User: The target is the alkyl hydroperoxide reductase/thiol specific antioxidant/Mal allergen protein from Salisediminibacterium selenitireducens.

Target sequence: MQTPVVIYFWTSWCPYCQASSQAMEEAHNKYGEDVTFIGVNATASDREQDAVSFIDEHSLSFVNVRDEGGGIAGSYYVPPVPTTVFVDGEGIITHRKTGGITANEIENHVRLLKEG

Starting minibinder: SRELERILERAKARLSRALDEYERNGDDDDEDAAFMSVLSRLMYELRQAEASREEYVRAFEALIEVARERGRDRLVELLERARRAVLARFQ

Structure prediction before any mutation:
């Protein structure tokens, strides 16, 4: 059994991503000891310096990786940003949200990941 | 440039097709996903083309024009937010 993971795909230009990233940071601060939060920047459609500036401006503390070739997004069948994928300890996707996500939505699915 | 014009024409066509499908089906969640897919593809193509600030401006103006013509005020607002985010980085 692995630690459950929340995978969050984003870009610096995305109109939903400021609010979604803030919600993700709040969830990371609350549940980060029990659930791993990973941001994935869709770097092929974003400028690297803009992604770095976005992380700094919003004080994002969860781990972020660059998806320069789109391989991570492809592995999770995620074409649009933002998209949030919830993966349980057995590696099964329990939920996928395309579009902006609220703190309440994240919390609901994180609680389900901890129960399963 | 000729490459930019092709990028813009594809983006406008994709947005128009997405809006045509939404008008037939009426599913708001599908509209947001389709819109973000169109925008993501445009941003990818502009990034690969190393588009200038002015070329990003033209691209957003092209999509905003389509959204306005279709009466999609919410999509205009989203496009304007994305434009502001991109242009703020060009200084």
């Amino acid at each position: 059994m692995q630690t459950p993971v929340v995978i969050y795909f984003w870009t610096s230009w995305c109109p939903y991503c400021q609010a979604s990233s803030q919600a993700m940071e709040e969830a990371h601060n609350k549940y980060g000891e029990d659930v791993t939060f990973i941001g994935v920047n869709a770097t092929a459609s974003d400028r690297e310096q803009d992604a770095v500036s976005f992380i700094d401006e919003h004080s994002l503390s969860f781990v972020n990786v660059r998806d320069e070739g789109g391989g991570i997004a492809g592995s999770y069948y995620v074409p649009p940003v933002p998209t949030t994928v919830f993966v349980d300890g057995e590696g099964i996707i329990t939920h996928r949200k395309t579009g902006g996500i609220t703190a309440n939505e994240i919390e609901n699915h994180v609680r389900l990941l901890k129960e399963g | 440039s000729r490459e930019l014009e092709r990028i813009l024409e594809r983006a406008k066509a994709r947005l128009s097709r997405a809006l045509d499908e939404y008008e037939r089906n009426g599913d708001d969640d599908d509209e947001d996903a389709a819109f973000m897919s169109v925008l993501s593809r445009l941003m990818y193509e502009l990034r690969q083309a190393e588009a200038s600030r002015e070329e990003y401006v033209r691209a957003f103006e092209a999509l905003i024009e389509v959204a306005r013509e279709r009466g999609r005020d919410r999509l205009v607002e989203l496009l304007e937010r994305a434009r502001r985010a991109v242009l703020a980085r060009f200084q």

Model: All structures and binding effects here are computed predictions, not laboratory measurements.

User: In which direction do the binder swaps D32->E, L39->H and R89->N together push predicted binding?

Model: Sharply downward. In the starting design, our reference, D32 hydrogen-bonds to target Y16, L39 rests against target W13, and R89 meets target D50 and forms a salt bridge with E57. The variant has no reliable pose, so no single swap can be blamed.

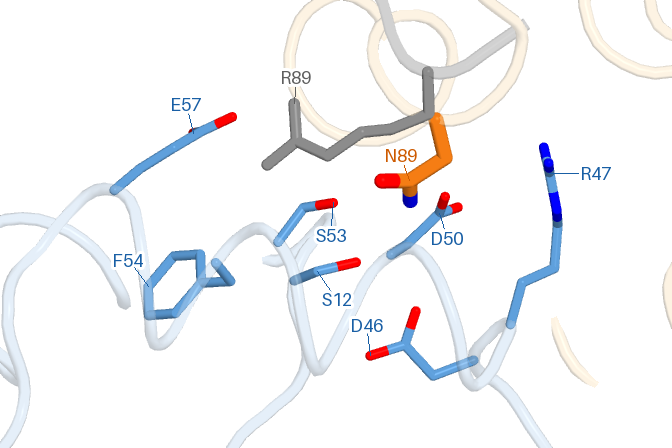
R89->N laid onto the earlier pose near target D50 and E57, with the old side chain gray, the new one orange and target residues blue. Dashes in these pictures mark polar contacts in a single prediction; the text counts only contacts that most of the models share.

User: Would L39->I be a step backward?

Model: Yes, predicted binding worsens. Either side chain in helix 2 touches target W13, but binder R47 loses its contact with target S45. Isoleucine branches closer to the backbone and may fit less comfortably.

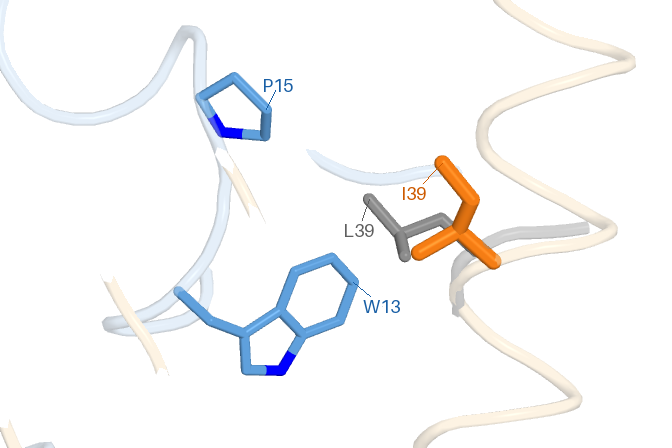
L39->I beside target W13 and P15.

User: Could D32->E, L39->H and Y56->F give a tighter hold?

Model: No, the predicted hold is far looser, with no dependable pose. Binder Y56, in helix 3, only grazes target R47 in the reference. Both poseless variants share D32->E and L39->H, which casts suspicion on that pair without separating them.

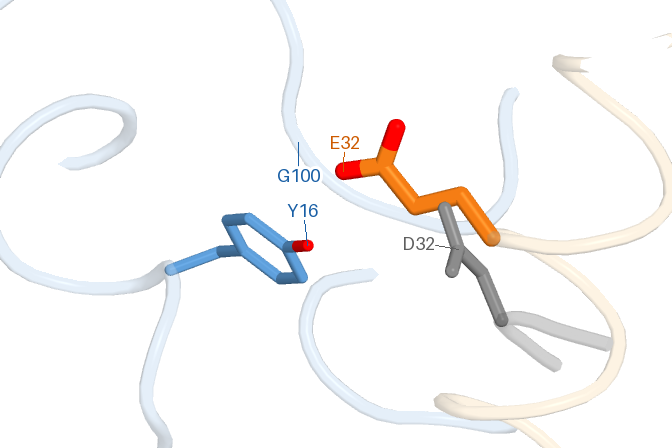
D32->E near target Y16 and G100.

User: How does R89->Q look for binding?

Model: Poor; predicted binding deteriorates. Glutamine in helix 4 still touches target D50 but loses the salt bridge to E57, probably leaving nothing in its place.

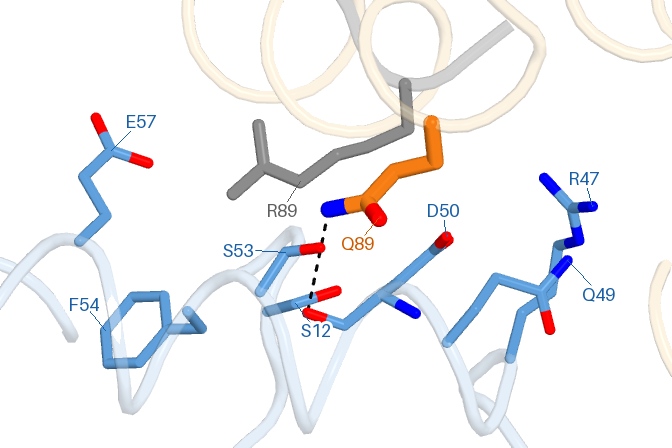
R89->Q near target D50 and E57.

User: Is the M36->I variant predicted to bind more strongly?

Model: No, it appears weaker. Binder M36, in helix 2, spans target W13, C14, P15, Y16 and V81. Isoleucine keeps Y16 and V81 and adds P80, but gives up the others. Although binder S40 gains a hydrogen bond to the target's V81 backbone, methionine's flexible reach seems to matter more.

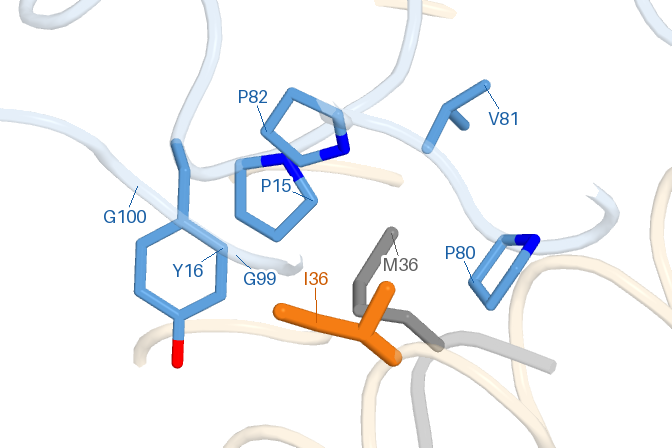
M36->I among target P15, Y16, P80 and V81.

User: Which way does R47->K move predicted binding?

Model: Upward, making this the new reference. The arginine in helix 2 lies against target S45 and hydrogen-bonds to the D46 backbone. Lysine bonds to the backbones of both T43 and D46, suggesting its compact charged tip suits this loop.

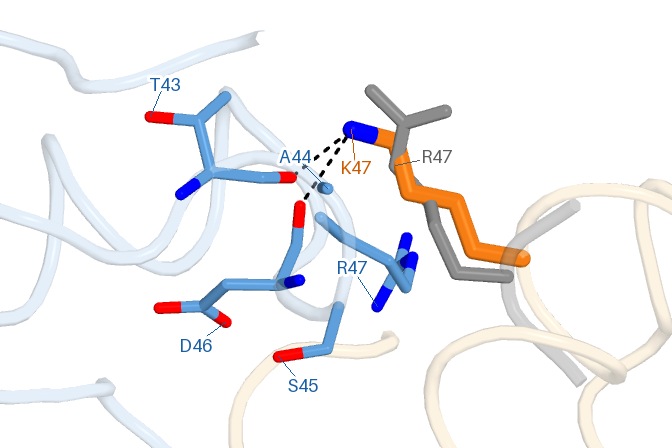
R47->K beside target T43, S45 and D46.

User: Would L39->F set the binder back?

Model: Yes, predicted binding worsens greatly. Phenylalanine keeps target W13 and adds P15, but binder M36 loses W13. The ring may crowd a spot that leucine fits better than either it or isoleucine.

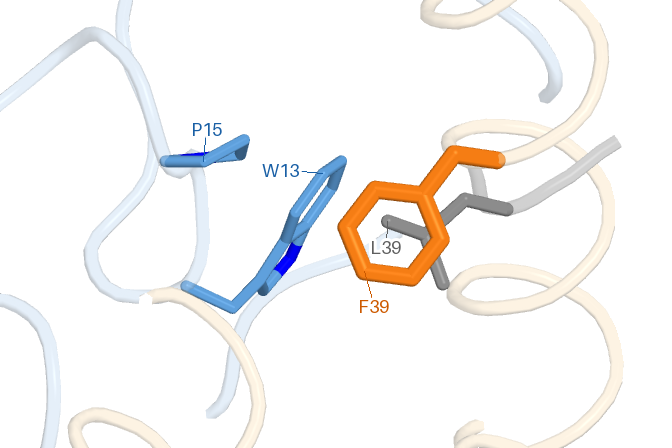
L39->F against target W13 and P15.

User: Could A82->S tighten the hold?

Model: Yes, a tighter hold is predicted, and the swap is kept. The alanine in helix 4 hardly reaches target W13 and P15. Serine hydrogen-bonds to the W13 backbone, apparently adding an anchor with little extra bulk.

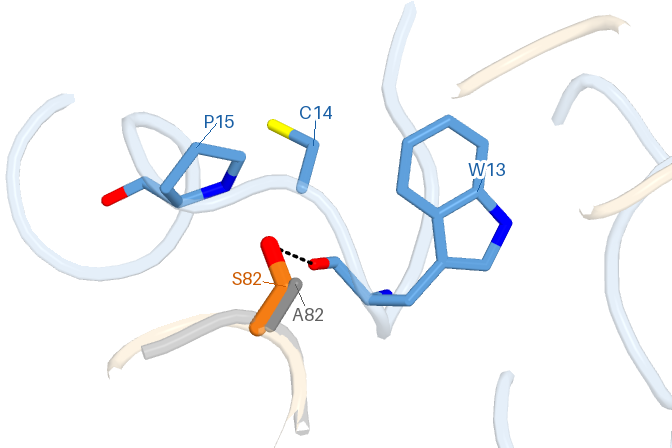
A82->S beside target W13, C14 and P15.

User: How do R74->E, A85->K and R89->W look together?

Model: Promising: predicted binding improves, and all three helix 4 swaps join the reference. Position 74 goes from brushing target Y16 to no lasting contact, while K85 settles against target W13, which alanine scarcely reaches. W89 gives up arginine's contacts with target S12, F54 and E57, but lies against W13, D46 and R47 and hydrogen-bonds to D50. That broad packing may offset the lost salt bridge, though no swap is isolated.

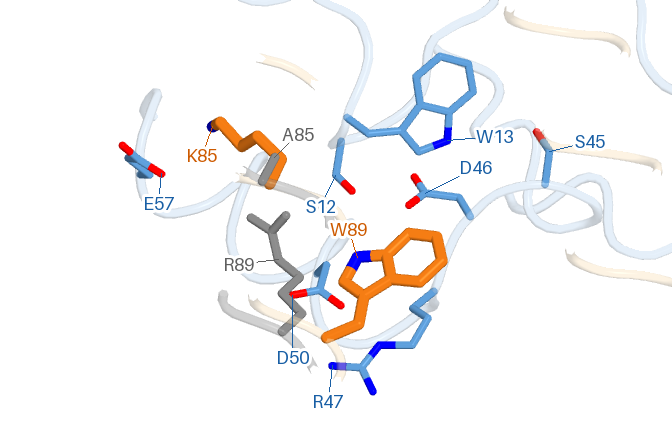
R89->W and A85->K near target W13, D46, R47 and D50, with the old binder laid onto the new pose.

User: Is a variant with S40->K, K85->Y and W89->N predicted to bind more strongly?

Model: No, it appears much weaker. K40 trades serine's hydrogen bond to the target's V81 backbone for one to P79. Y85 moves from target W13 toward S12, D50 and F54, and N89 no longer covers W13, D46 or R47. Binder A33, S37 and R41 also lose contacts, so the damage may be spread widely.

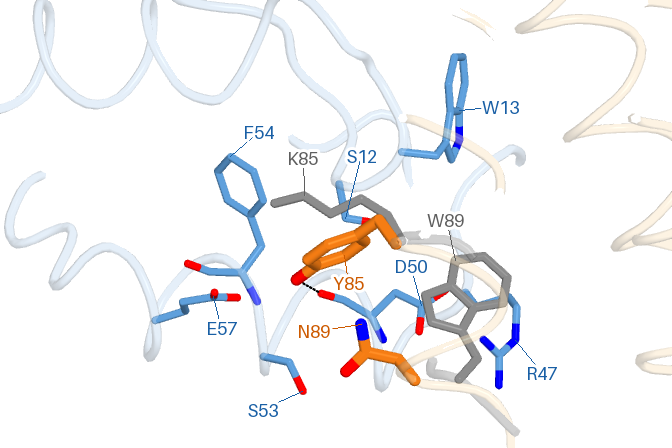
W89->N and K85->Y near target W13, D50 and F54, with the old binder laid onto the new pose.

User: In which direction does A33->H push predicted binding?

Model: Downward. Histidine touches target T98 just as alanine does, but binder D32 loses its packing against target Y16, and binder R41 loses target Y77. The larger ring may nudge helix 2 out of place.

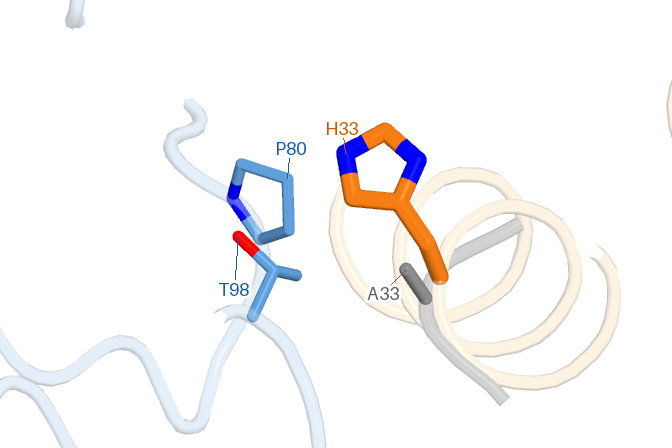
A33->H beside target P80 and T98.

User: Would S82->I be a step backward?

Model: Yes, a large one in the predictions. Isoleucine presses against target W13 and P15 but cannot make serine's hydrogen bond. Binder L78 loses target Y16, and binder R41 and Y44 lose target Y77, hinting that the bulk disturbs both helices.

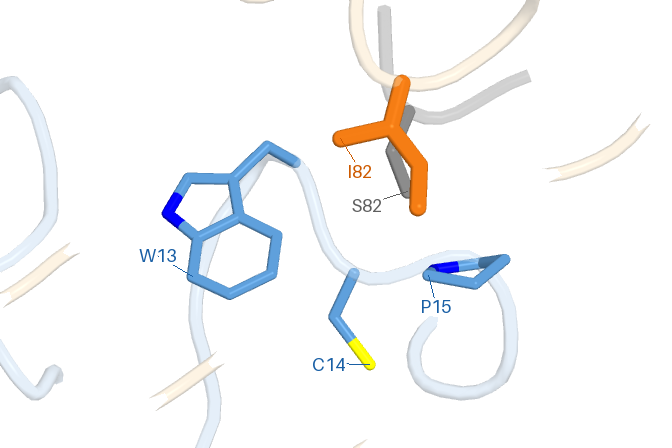
S82->I against target W13 and P15.

User: Could D32->E, S37->T and L78->A give a firmer grip?

Model: Yes, the predicted grip is firmer, and this becomes the reference. The longer E32 still lies against target Y16 but hydrogen-bonds to the G100 backbone instead. T37 keeps serine's contact with target P80. A78 keeps target P15 and releases Y16, which binder F35 now touches. Credit belongs to the group, but D32->E is evidently tolerable here, making L39->H the likelier culprit earlier.

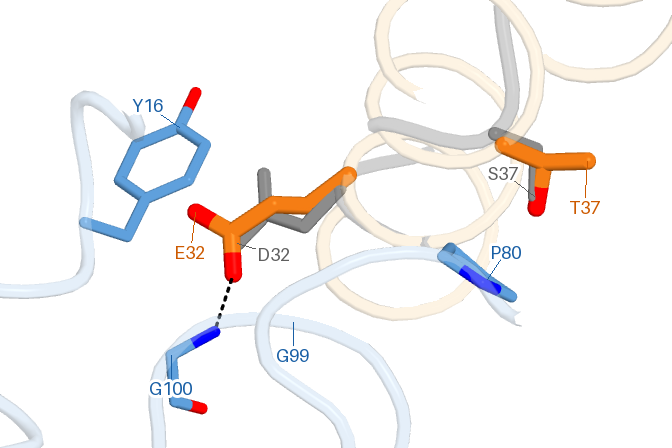
D32->E and S37->T near target Y16, P80 and G100.

User: How do A33->Y, F35->L and R41->H look for binding?

Model: Poor; predicted binding falls steeply. Y33 adds target P80 to T98, L35 keeps target Y16, and H41 loses arginine's faint touch on target Y77. The contacts explain little, though a bulky residue at 33 again accompanies a decline.

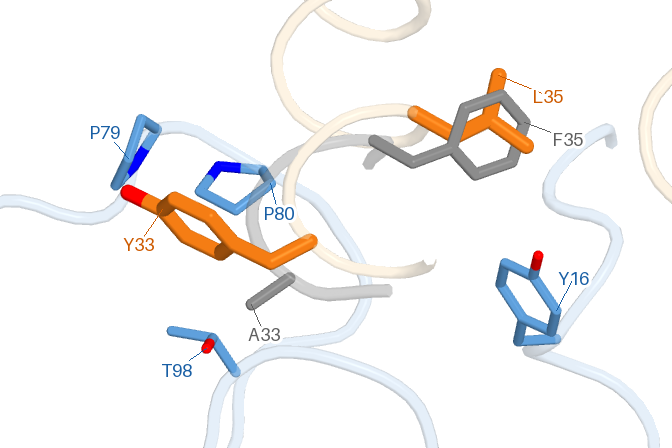
A33->Y and F35->L near target Y16, P80 and T98.

User: Is the variant with E32->N, S40->V and M43->Y predicted to bind more strongly?

Model: No, it appears far weaker and sits in a different pose. N32 leaves target Y16 and G100 for Y76, V40 leaves target P80 and V81 for I7, I38 and V40, and Y43 leaves target W13 for I72. Changing three helix 2 anchors at once seems to dislodge the binder.

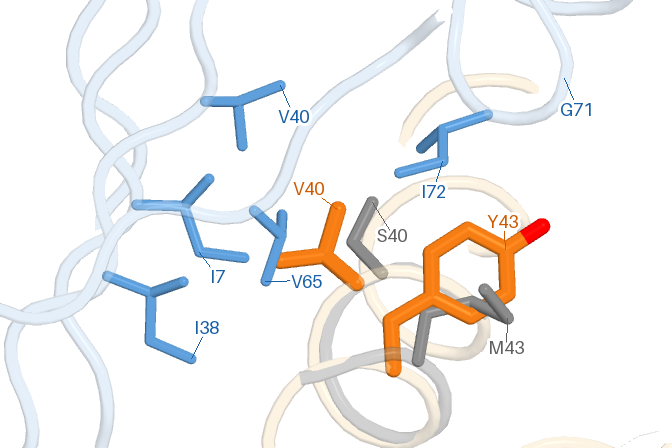
S40->V and M43->Y near target I7, I38, V40 and I72, with the old binder laid onto the new pose.

User: Where does D29->Y take predicted binding?

Model: Nowhere much, so the reference stands. Binder D29, in helix 2, sits near the similarly charged target E105. Tyrosine removes that pairing but finds no stable contact, suggesting the repulsion costs little.

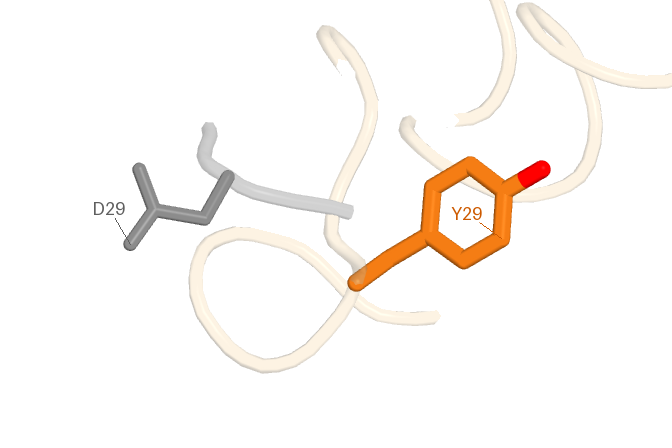
D29->Y with the old binder laid onto the new pose and no target residue close enough to draw.

User: Would R41->F, Y44->F and S82->Y be a step backward?

Model: Yes, predicted binding drops drastically, and no trustworthy pose emerges. In the reference, binder R41 skims target Y77, Y44 rests on target A44 and V78, and S82 bonds to the target's W13 backbone. Given the isoleucine result, bulk at 82 is a plausible cause, but it is not isolated.

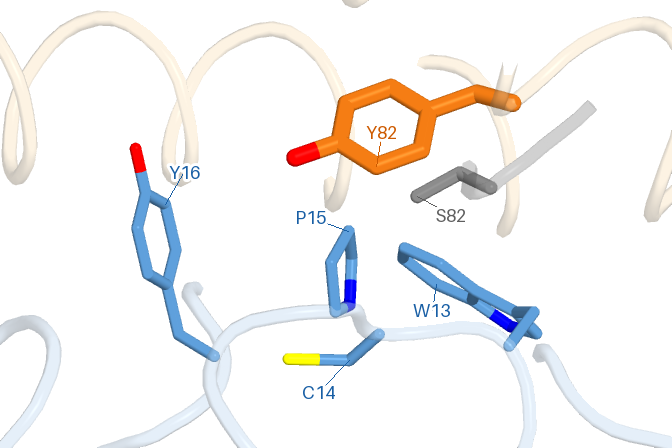
S82->Y near target W13, C14, P15 and Y16.

User: Could M36->Y give a tighter hold?

Model: No, a much looser one is predicted. Tyrosine abandons target P15, Y16 and V81 for P82 and G99, and binder E32 and F35 also lose Y16. Like isoleucine, it seems unable to follow methionine's path between these loops.

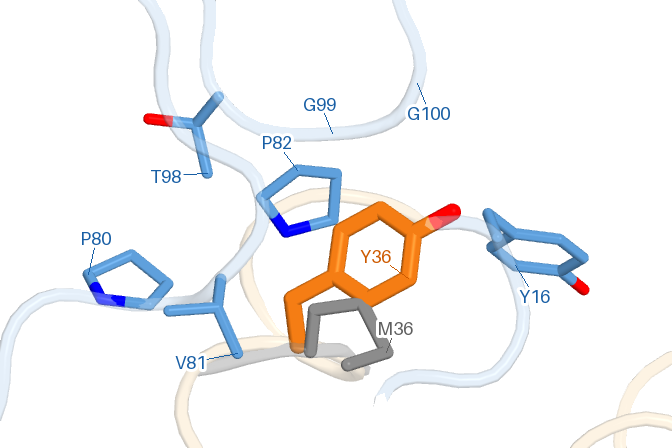
M36->Y among target Y16, V81, P82 and G99.

User: Which design comes out best overall?

Model: The one carrying D32->E, S37->T, R47->K, R74->E, L78->A, A82->S, A85->K and R89->W. It is predicted to bind far better than the start, with a confidently modelled interface.

Final sequence: SRELERILERAKARLSRALDEYERNGDDDDEEAAFMTVLSRLMYELKQAEASREEYVRAFEALIEVARERGRDELVEALERSRRKVLAWFQ

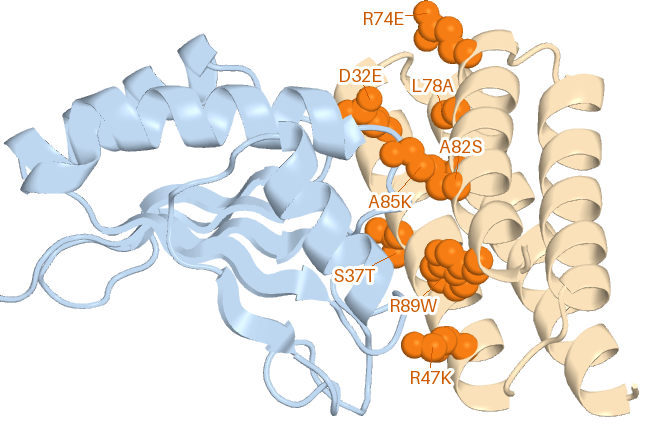
The whole final complex, with the target pale blue, the binder pale orange and the changed side chains as orange spheres.

User: What does this target want from a binder?

Model: The predictions favor close packing from helices 2 and 4 around target W13, P15 and Y16. Binder L39, M43, K85, V86 and W89 surround W13, while a flexible methionine at 36 bridges P15, Y16 and V81. They also favor polar side chains that reach target backbone: lysine at 47 for T43 and D46, and a small serine at 82 for W13. E32 and S40 make similar bonds to target G100 and V81, though neither is tested alone.

At binder position 89, the predictions prefer a large side chain that packs broadly or forms a salt bridge over a neutral amide. They discourage bulk at 33 and 82, and rings or branching next to the backbone at 36 and 39, even where those swaps add contacts.